# Designing a minibinder against a Fibrobacter protein

The target is the major paralogous domain-containing protein from an unclassified Fibrobacter.

Target sequence: MRSATALPLMCKIMAPLGAPFYIFQYMKSLIQILFLSASLLLAQNIDESVIGGSKNLTLDDALCKGCEILRYDSTDSTSCESCADYVSCNQDGDIVTYSSGPMGSWTNVESVVVSKGDARSLPKCKLRFSSNLKLRLGMTKSEVLKTGLYFRRTSDKTWEWMSWSRLEGSPDEAGNDWHEWQGRTLEFCNEKLCSFGYWCSVFDSGPSDAEIKEFSKP

Starting binder sequence: DDDALPRSRRLDDGYRALIKFERLEDGWRVKTAVKEPGARRPGDYVAVFEYRYDDETGELVLVRSNSPRLTEEQKERVRELTREVVEELRRE

Computed backbone of the complex, before any changes:
């Protein structure tokens, strides 16, 4: 560093060390505090990538102020497809429901459902869910088809998509062929998407030949 | 909780049970889900049972369940099977 050139550079550094430097030091600290405070006020944004028993998202993470973890009443259910703990909350007028899986984990979120309904009676969500396929309520069937995924028409208003991965070490010693499954279930009301969900869970068998043929198409 | 997979066991009439455990300080908590014959995907369970196993008493206490499509005999078979699997786990 040249002496004459270094002296002006050193004076700039030393001069800020006086009153201007002290002010910059405080401003940096205040900006950091404000930034941290703003981050604490923002809802955590998530998508399908954190849903699954092997992931880190829990029902406690979804548990908003005024929410509670609810359990299915055995007198009200004829199907164990919905035998799980869940939290429902209001996201900008939409009902968002986070559920654990019956066998994947005790507390981890294995499904999320976004649905139309009277969300006004529900507390505001702690998390903000946005589909990584950009699915949103009110989409037409044509708009949903532009995602490029194949959906089976399970009924006149229910569409499903599924995917799977065989787990390493399968089959186990008992012959169970463990797979991680993921899927999406869509419901249409008056030709508009009125519910969409994503789930990811582990099961002791893989797809049938028919399922492979159906869901493995390009 | 770890990466341990559920245990799978046969029940009567082609039904199957998946059983998952978590070790506690004084026992286990246990989930048992029942599949009908031919069920192949998560969410195709017809029943789920949650139990607590106490090391000191050896009792398997039902905490909650959703099993409206099972008979009382089937529920007792599920409990018996679950107890057998817990006892296997205690040995290793």
């Amino acid at each position: 560093m040249r002496s004459a050139t270094a002296l002006p550079l050193m004076c700039k550094i030393m001069a800020p060390l006086g009153a201007p430097f002290y002010i910059f030091q405080y401003m940096k600290s205040l900006i950091q505090i404000l930034f941290l405070s703003a981050s604490l006020l923002l809802a955590q944004n998530i998508d399908e990538s954190v849903i699954g028993g092997s992931k880190n998202l829990t029902l406690d993470d979804a548990l908003c102020k005024g929410c509670e973890i609810l359990r299915y009443d055995s007198t009200d259910s004829t199907s164990c497809e919905s035998c799980a703990d869940y939290v429902s909350c209001n996201q900008d007028g939409d009902i968002v429901t986070y559920s654990s899986g019956p066998m994947g984990s005790w507390t981890n979120v294995e499904s999320v459902v976004v649905s139309k309904g009277d969300a006004r009676s529900l507390p505001k969500c702690k998390l903000r869910f946005s589909s990584n396929l950009k699915l949103r309520l009110g989409m037409t069937k044509s708009e949903v088809l532009k995602t490029g995924l194949y959906f089976r028409r399970t009924s006149d208003k229910t569409w499903e998509w599924m995917s799977w991965s065989r787990l390493e070490g399968s089959p186990d010693e008992a012959g169970n062929d463990w797979h991680e499954w993921q899927g999406r279930t869509l419901e249409f009301c008056n030709e508009k998407l009125c519910s969409f969900g994503y789930w990811c869970s582990v099961f002791d068998s893989g797809p049938s030949d028919a399922e492979i043929k159906e869901f493995s198409k390009p | 909780d770890d990466d341990a997979l559920p245990r799978s066991r046969r029940l009567d009439d082609g039904y199957r049970a998946l059983i998952k455990f978590e070790r506690l300080e004084d026992g286990w908590r246990v989930k048992t889900a029942v599949k009908e014959p031919g069920a192949r995907r998560p969410g195709d369970y017809v029943a789920v049972f949650e139990y607590r196993y106490d090391d000191e008493t050896g009792e398997l206490v039902l905490v909650r369940s959703n099993s409206p499509r099972l008979t009382e005999e089937q529920k007792e078979r599920v409990r018996e099977l679950t107890r057998e699997v817990v006892e296997e786990l205690r040995r290793e």

All structures and binding outcomes here are computed predictions, not measurements.

## 1. P6R and K20L

Binder P6, on strand 1, rests against target M103 and W178. Binder K20, on strand 2, also touches M103.

With P6R and K20L, predicted binding improves, and this mutant becomes the parent, the best design so far and the base for further replacements. R6 lies against target W178 and V202, while L20 touches M103 and W106. Leucine plausibly suits these nonpolar neighbors better than lysine, but either replacement could account for the gain.

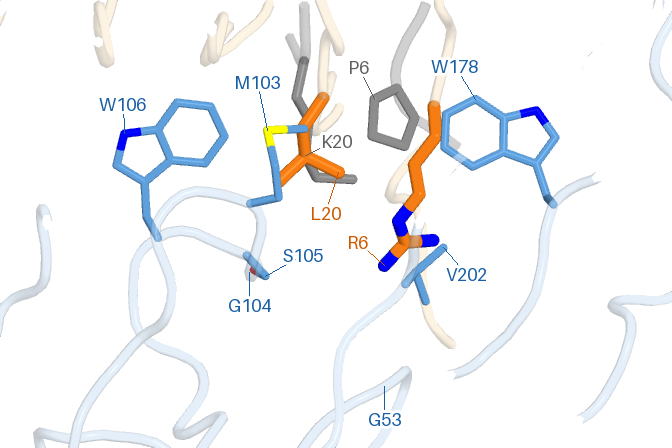
P6R and K20L near target M103, W106, W178 and V202, with old side chains gray, new ones orange and target residues blue. Only one of the repeated predictions is pictured each time, with dashes for its possible hydrogen bonds; only those that persist from model to model count as bonds in the text.

## 2. L20P

The parent's L20 sits against target M103 and W106.

When you put L20P into the binder, predicted affinity falls, so leucine stays. P20 keeps only M103, the binder shifts, and its E22 also leaves W106. Proline lacks a backbone amide hydrogen and restricts the chain's angles, so it probably distorts the strand.

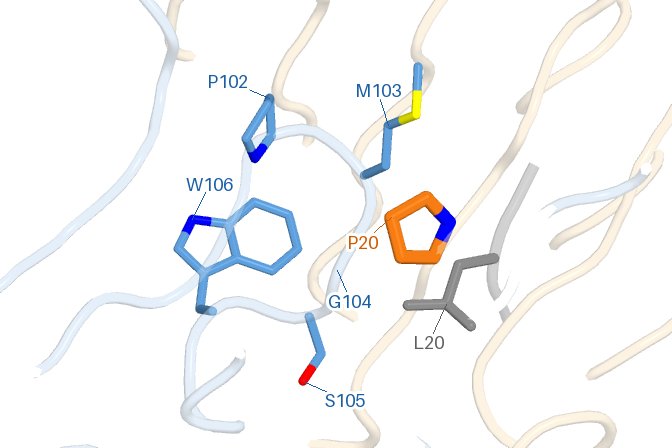
L20P beside target M103 and W106.

## 3. E36L

Binder E36 lies in a loop and has no lasting contact with the target.

All told, the E36L mutant is predicted to bind more strongly, and it becomes the parent. L36 has no lasting contact either. Elsewhere, binder E22 gains a hydrogen bond to target W106, and binder R40 gains contacts with W181 and S205, while its neighbors R41 and P42 leave W181. The effect may be indirect; the contacts do not settle it.

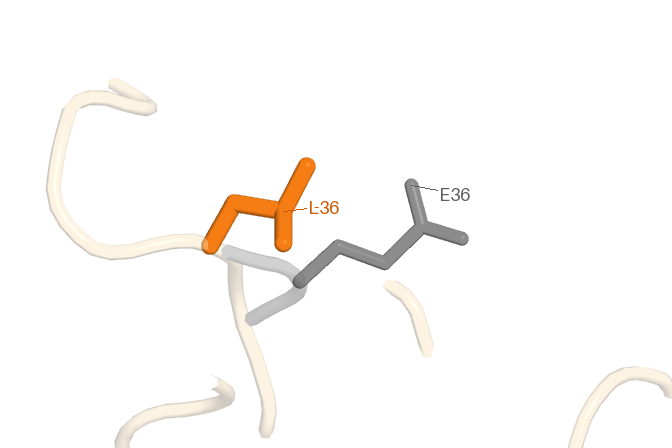
E36L, with the old binder overlaid on the new pose and no target residue close enough to draw.

## 4. G43N and R64K

Binder G43, in a loop, grazes target E81. Binder R64, on strand 5, forms a salt bridge with target D85 near the like-charged R71.

Following G43N and R64K, the target is expected to be bound far worse than by the parent, and both are dropped. N43 rests against E81, while K64 keeps the salt bridge and touches R71. These contacts hardly explain so large a loss. The loop may need glycine's backbone freedom, but neither replacement is tested alone.

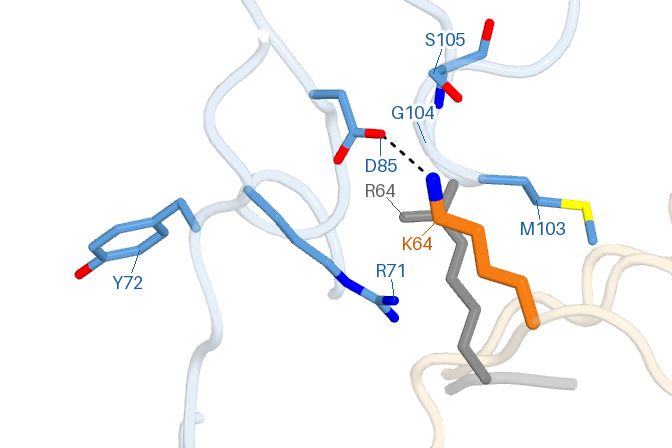
R64K near target R71, Y72 and D85.

## 5. L20F and R40Y

In this parent, L20 touches target S105. Binder R40, in a loop, lies against target M162 and W181, hydrogen-bonds to S205 and the G206 backbone, and pairs with E211.

Predicted affinity after L20F and R40Y stands far below that of the parent, which is retained. F20 meets target M103, G104 and W178. Y40 keeps W181 and the S205 bond but loses M162, the G206 bond and the salt bridge. Either ring may fit its site poorly.

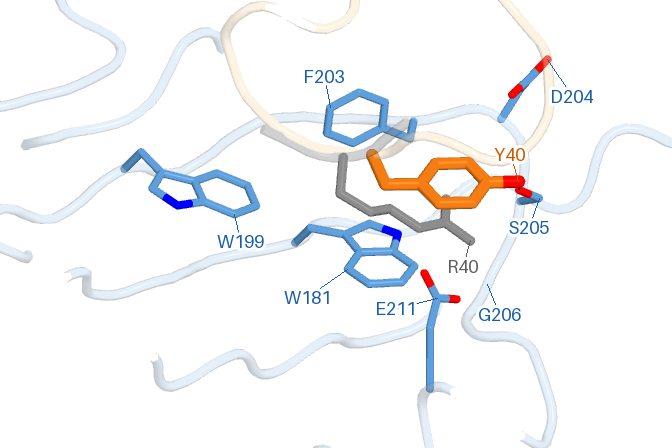
R40Y among target W181, S205, G206 and E211.

## 6. G14R and R52E

Neither binder G14, in a loop, nor R52, on strand 4, touches the target consistently.

The G14R and R52E mutant shows better predicted binding and becomes the parent. The new residues also stay clear of the target, though hydrogen bonds appear from binder K31 and R40 to the target backbone at P102 and S205, respectively. Binder E50 takes over from E22 in bonding to target W106. Nothing at the replaced positions directly explains the gain.

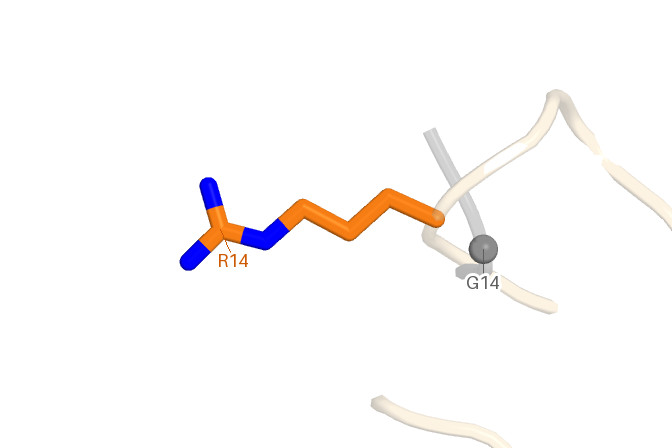
G14R, with no target residue near enough to draw.

## 7. R6T and R41F

Binder R6 touches target W178 and V202 and hydrogen-bonds to the M103 backbone. Binder R41, in a loop, touches target M162 and pairs with E160, close to the positive R152.

With R6T and R41F, predicted binding weakens sharply, so both arginines stay. T6 keeps only W178, and F41 lies against target M162 and W199. The binder shifts, and its K31 loses target P102. The arginines' polar contacts may help hold it in register, though their shares cannot be separated here.

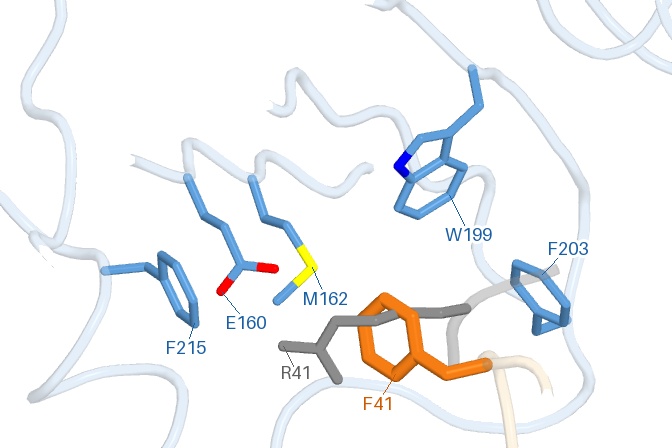
R41F near target E160, M162 and W199.

## 8. R40W and N66Q

Binder R40 lies along target M162, W181 and F203 and bonds to S205, G206 and E211. Binder N66, on strand 5, hydrogen-bonds to target S82 and the Y72 backbone.

When you put R40W and N66Q into the binder, computed affinity falls steeply, and the parent is unchanged. W40 retains M162 and W181 and hydrogen-bonds to E211, while Q66 merely brushes the target. Tryptophan may be too bulky, or glutamine's extra carbon may carry its amide past its partners.

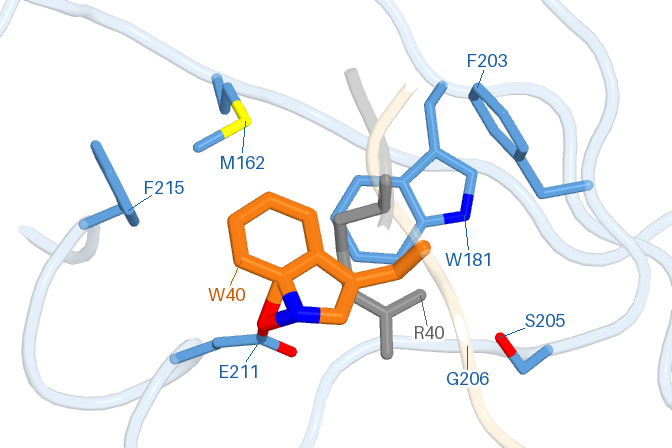
R40W beside target M162, W181 and E211.

## 9. R41H and Y45I

Binder R41 pairs with target E160 and touches M162. Binder Y45, in the same loop, covers target P102 and F203.

All told, the R41H and Y45I mutant is predicted to bind far more weakly and is discarded. H41 touches only target W199, and I45 makes no lasting contact. The binder moves, taking its K31 and A33 off P102. Losing the salt bridge, tyrosine's broad ring or both probably loosens the loop's hold.

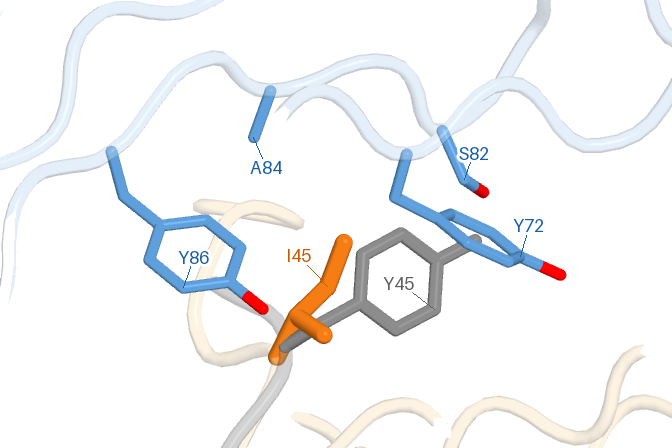
Y45I, with the old binder overlaid on the new pose, near target Y72, S82, A84 and Y86.

## 10. L18V and R40E

Binder L18, on strand 2, touches target M103, W178 and D204. Binder R40 reaches across target M162, W181 and F203 to E211.

Following L18V and R40E, the target is expected to be bound much worse than by the parent, so neither is kept. V18 reaches only W178, and E40 just skims F203. Valine may be too short, while glutamate likely suits neither the nonpolar patch nor the negative E211.

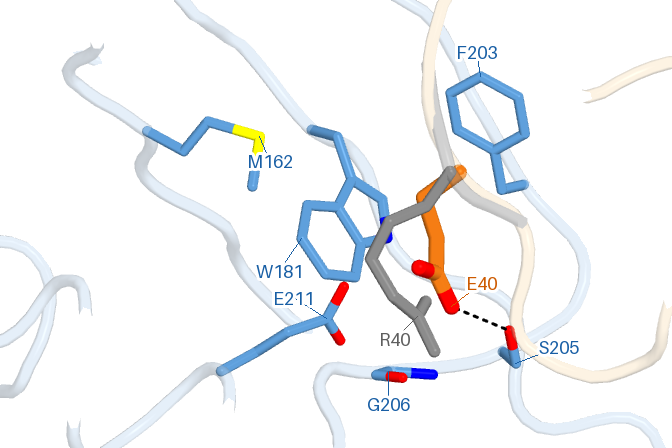
R40E near target M162, W181, F203 and E211.

## 11. R6Q

Binder R6 lies against target W178 and V202 and hydrogen-bonds to the M103 backbone.

Predicted affinity after R6Q stands below that of the parent, and arginine stays. Q6 preserves both nonpolar contacts but loses the hydrogen bond. Because this replacement comes alone, it suggests that arginine's long reach to the target backbone, or its charge, is useful here.

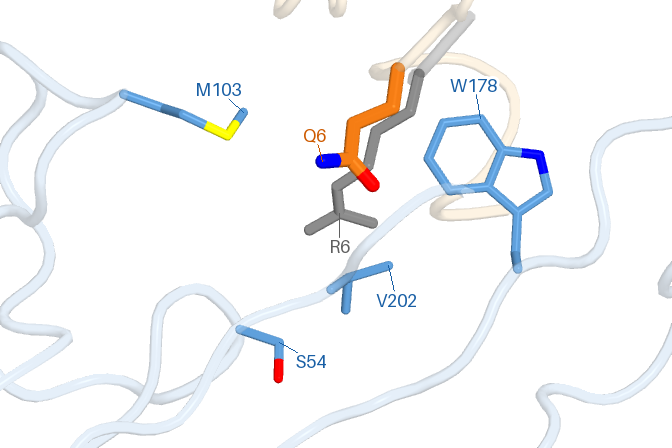
R6Q beside target M103, W178 and V202.

## 12. K31Y and V48R

Binder K31, on strand 3, hydrogen-bonds to the target backbone at G101 and P102 and touches W106. Binder V48, on strand 4, meets target Y72, C83 and P102.

The K31Y and V48R mutant shows poorer predicted binding and is set aside. Y31 lies on target G104, S105 and W106 without lysine's bonds. R48 bonds to target S100 and the C83 and G101 backbones, but binder L20, E22 and R29 all leave W106. The new contacts apparently fail to repay those displaced.

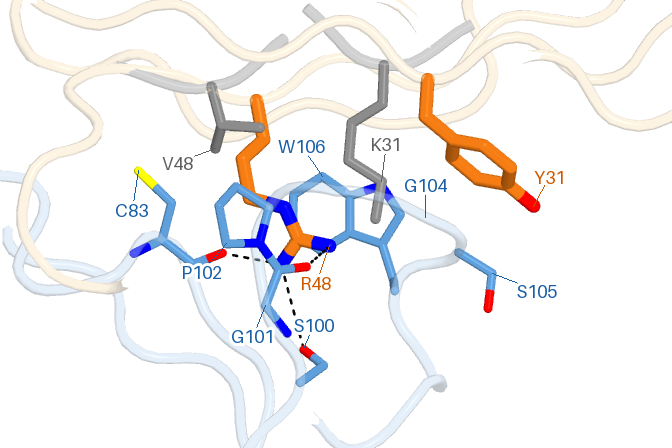
K31Y and V48R near target C83, S100, G101, P102 and W106.

## 13. V30N and A47S

Binder V30, on strand 3, only grazes target W106, as binder A47, on strand 4, does target C83.

With V30N and A47S, modelled binding weakens, and the parent stands. N30 still grazes W106 and S47 brushes target C80, while binder L20 loses W106 and K31 loses its bond to target P102. Asparagine favors strands less than valine does, so a disturbed sheet is one possible cause.

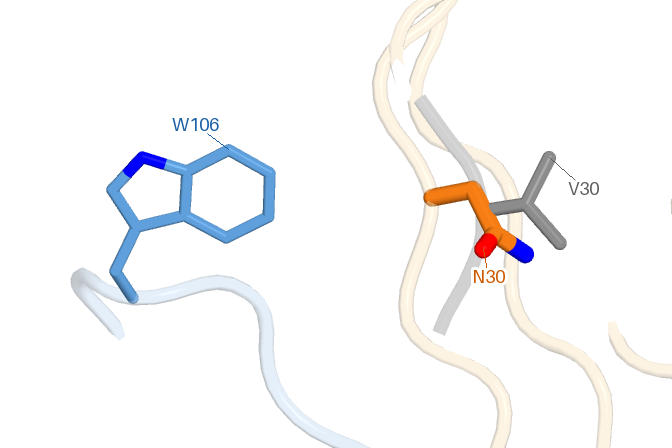
V30N beside target W106.

## 14. L18K and N66D

Binder L18 contacts target M103, W178 and D204. Binder N66 bonds to target S82 and the Y72 backbone.

When you put L18K and N66D into the binder, predicted affinity falls, and neither is carried forward. K18 keeps M103 and W178 and bonds to the target's V202 backbone. D66 bonds to target S74 and S82 but leaves Y72. Each replacement brings a charge into the interface, where shedding water may cost more than the new bonds return.

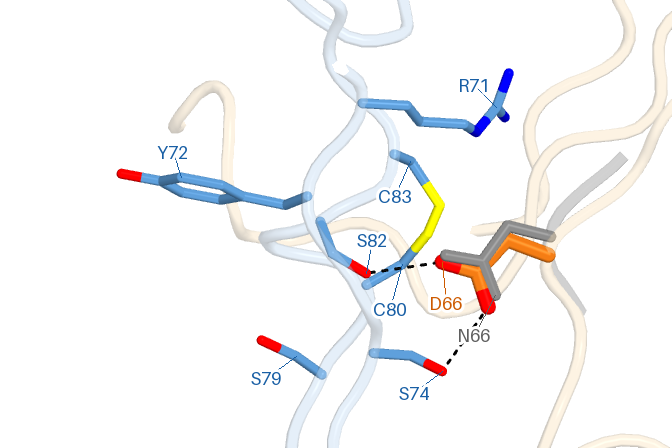
N66D among target Y72, S74, S82 and C83.

## 15. E22R and K35R

Binder E22, on strand 2, touches target W106. Binder K35, on strand 3, rests on target F203 and pairs with D204.

All told, the E22R and K35R mutant is predicted to bind more weakly and is dropped. R22 still touches W106, and R35 keeps the salt bridge but leaves F203. Binder R40 also loses F203, and L20 loses W106. Poorer coverage of these target rings may explain the decline.

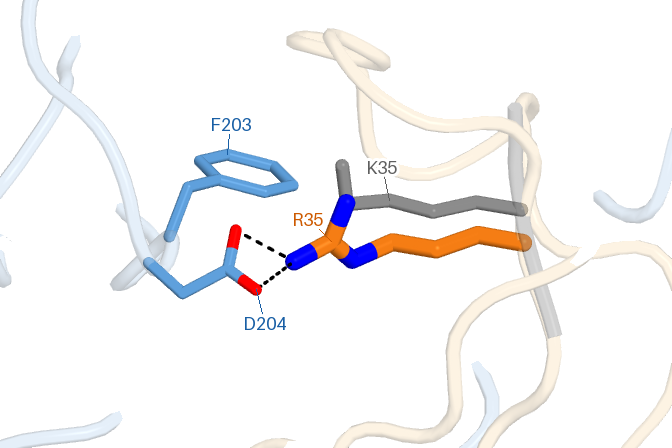
K35R beside target F203 and D204.

## 16. R40I

Binder R40 combines nonpolar contacts at target M162, W181 and F203 with polar bonds to S205, G206 and E211.

Following R40I, the target is expected to be bound about as well as by the parent, which keeps its place. I40 retains those nonpolar contacts and none of the polar bonds. Covering the patch therefore seems to be enough, and a missing salt bridge alone is unlikely to explain the mutants containing R40Y, R40W or R40E.

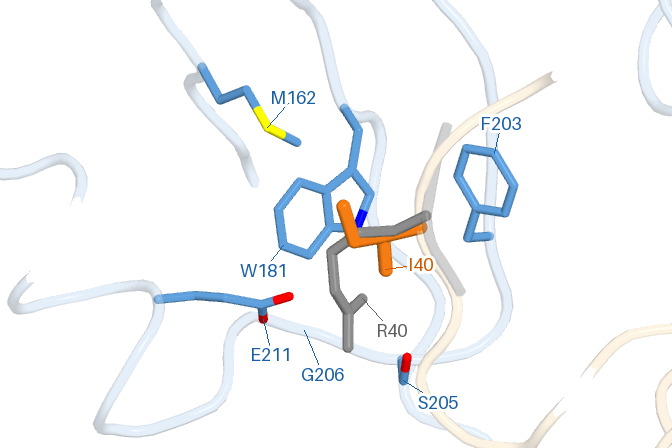
R40I near target M162, W181, F203 and E211.

## 17. N66D

Binder N66 rests against target Y72 and hydrogen-bonds to its backbone and to S82.

Predicted affinity after N66D stands below that of the parent, so asparagine stays. D66 bonds to target S74 and touches C83, again leaving Y72. This replacement could thus account for the decline in mutant 14 without L18K. Glutamine also loses the Y72 bond, suggesting that both asparagine's length and its neutral amide matter.

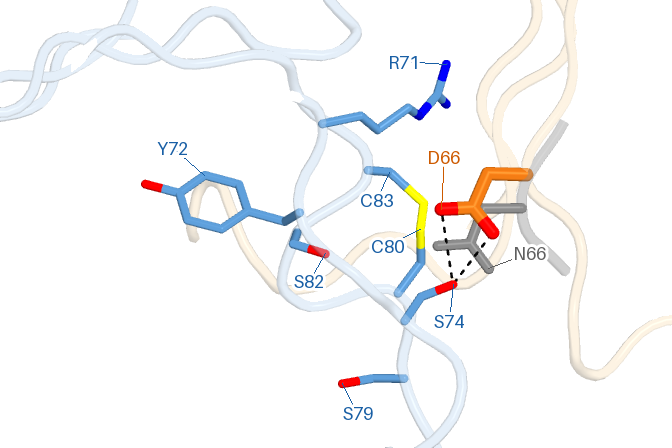
N66D near target Y72, S74, S82 and C83.

## What the target wants from a binder

The best design is mutant 6, which carries P6R, G14R, K20L, E36L and R52E. It is predicted to bind far better than the starting binder, and its interface is modelled with confidence.

Final binder sequence: DDDALRRSRRLDDRYRALILFERLEDGWRVKTAVKLPGARRPGDYVAVFEYEYDDETGELVLVRSNSPRLTEEQKERVRELTREVVEELRRE

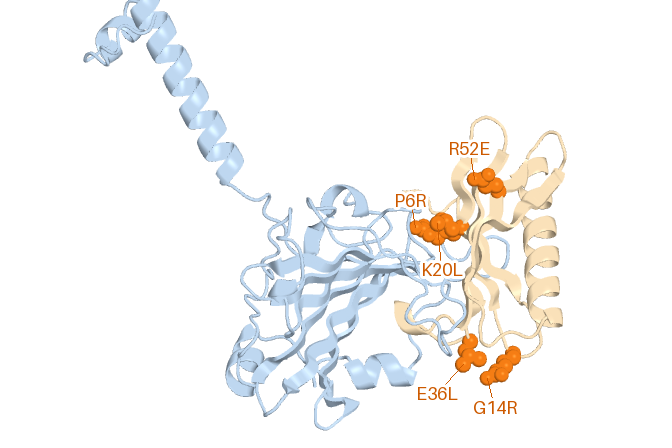
The final complex, with the target pale blue, the binder pale orange and side chains that differ from the start as orange spheres.

The predictions favor a binder sheet that covers target M103, W106 and W178, with leucines at 18 and 20 and an arginine at 6 that reaches the target backbone. At binder position 66 they favor a short, neutral amide beside target Y72 and S82. At 40 they accept arginine or isoleucine, both of which cover target M162, W181 and F203.

Evidence from paired replacements is less certain, but it favors keeping binder K31 at the target's G101 and P102 backbone, K35 at F203 and D204, R41 at E160, and Y45 over P102 and F203. Positions outside the interface also deserve attention, since E36L and the G14R and R52E pair improve predicted binding without lasting contacts of their own.

The predictions disfavor proline at binder position 20, glutamine at 6 and aspartate at 66. More tentatively, they argue against an aromatic or acidic residue at 40, a shorter side chain at 18, and new hydrogen bonds gained at the expense of the existing fit around target P102 and W106.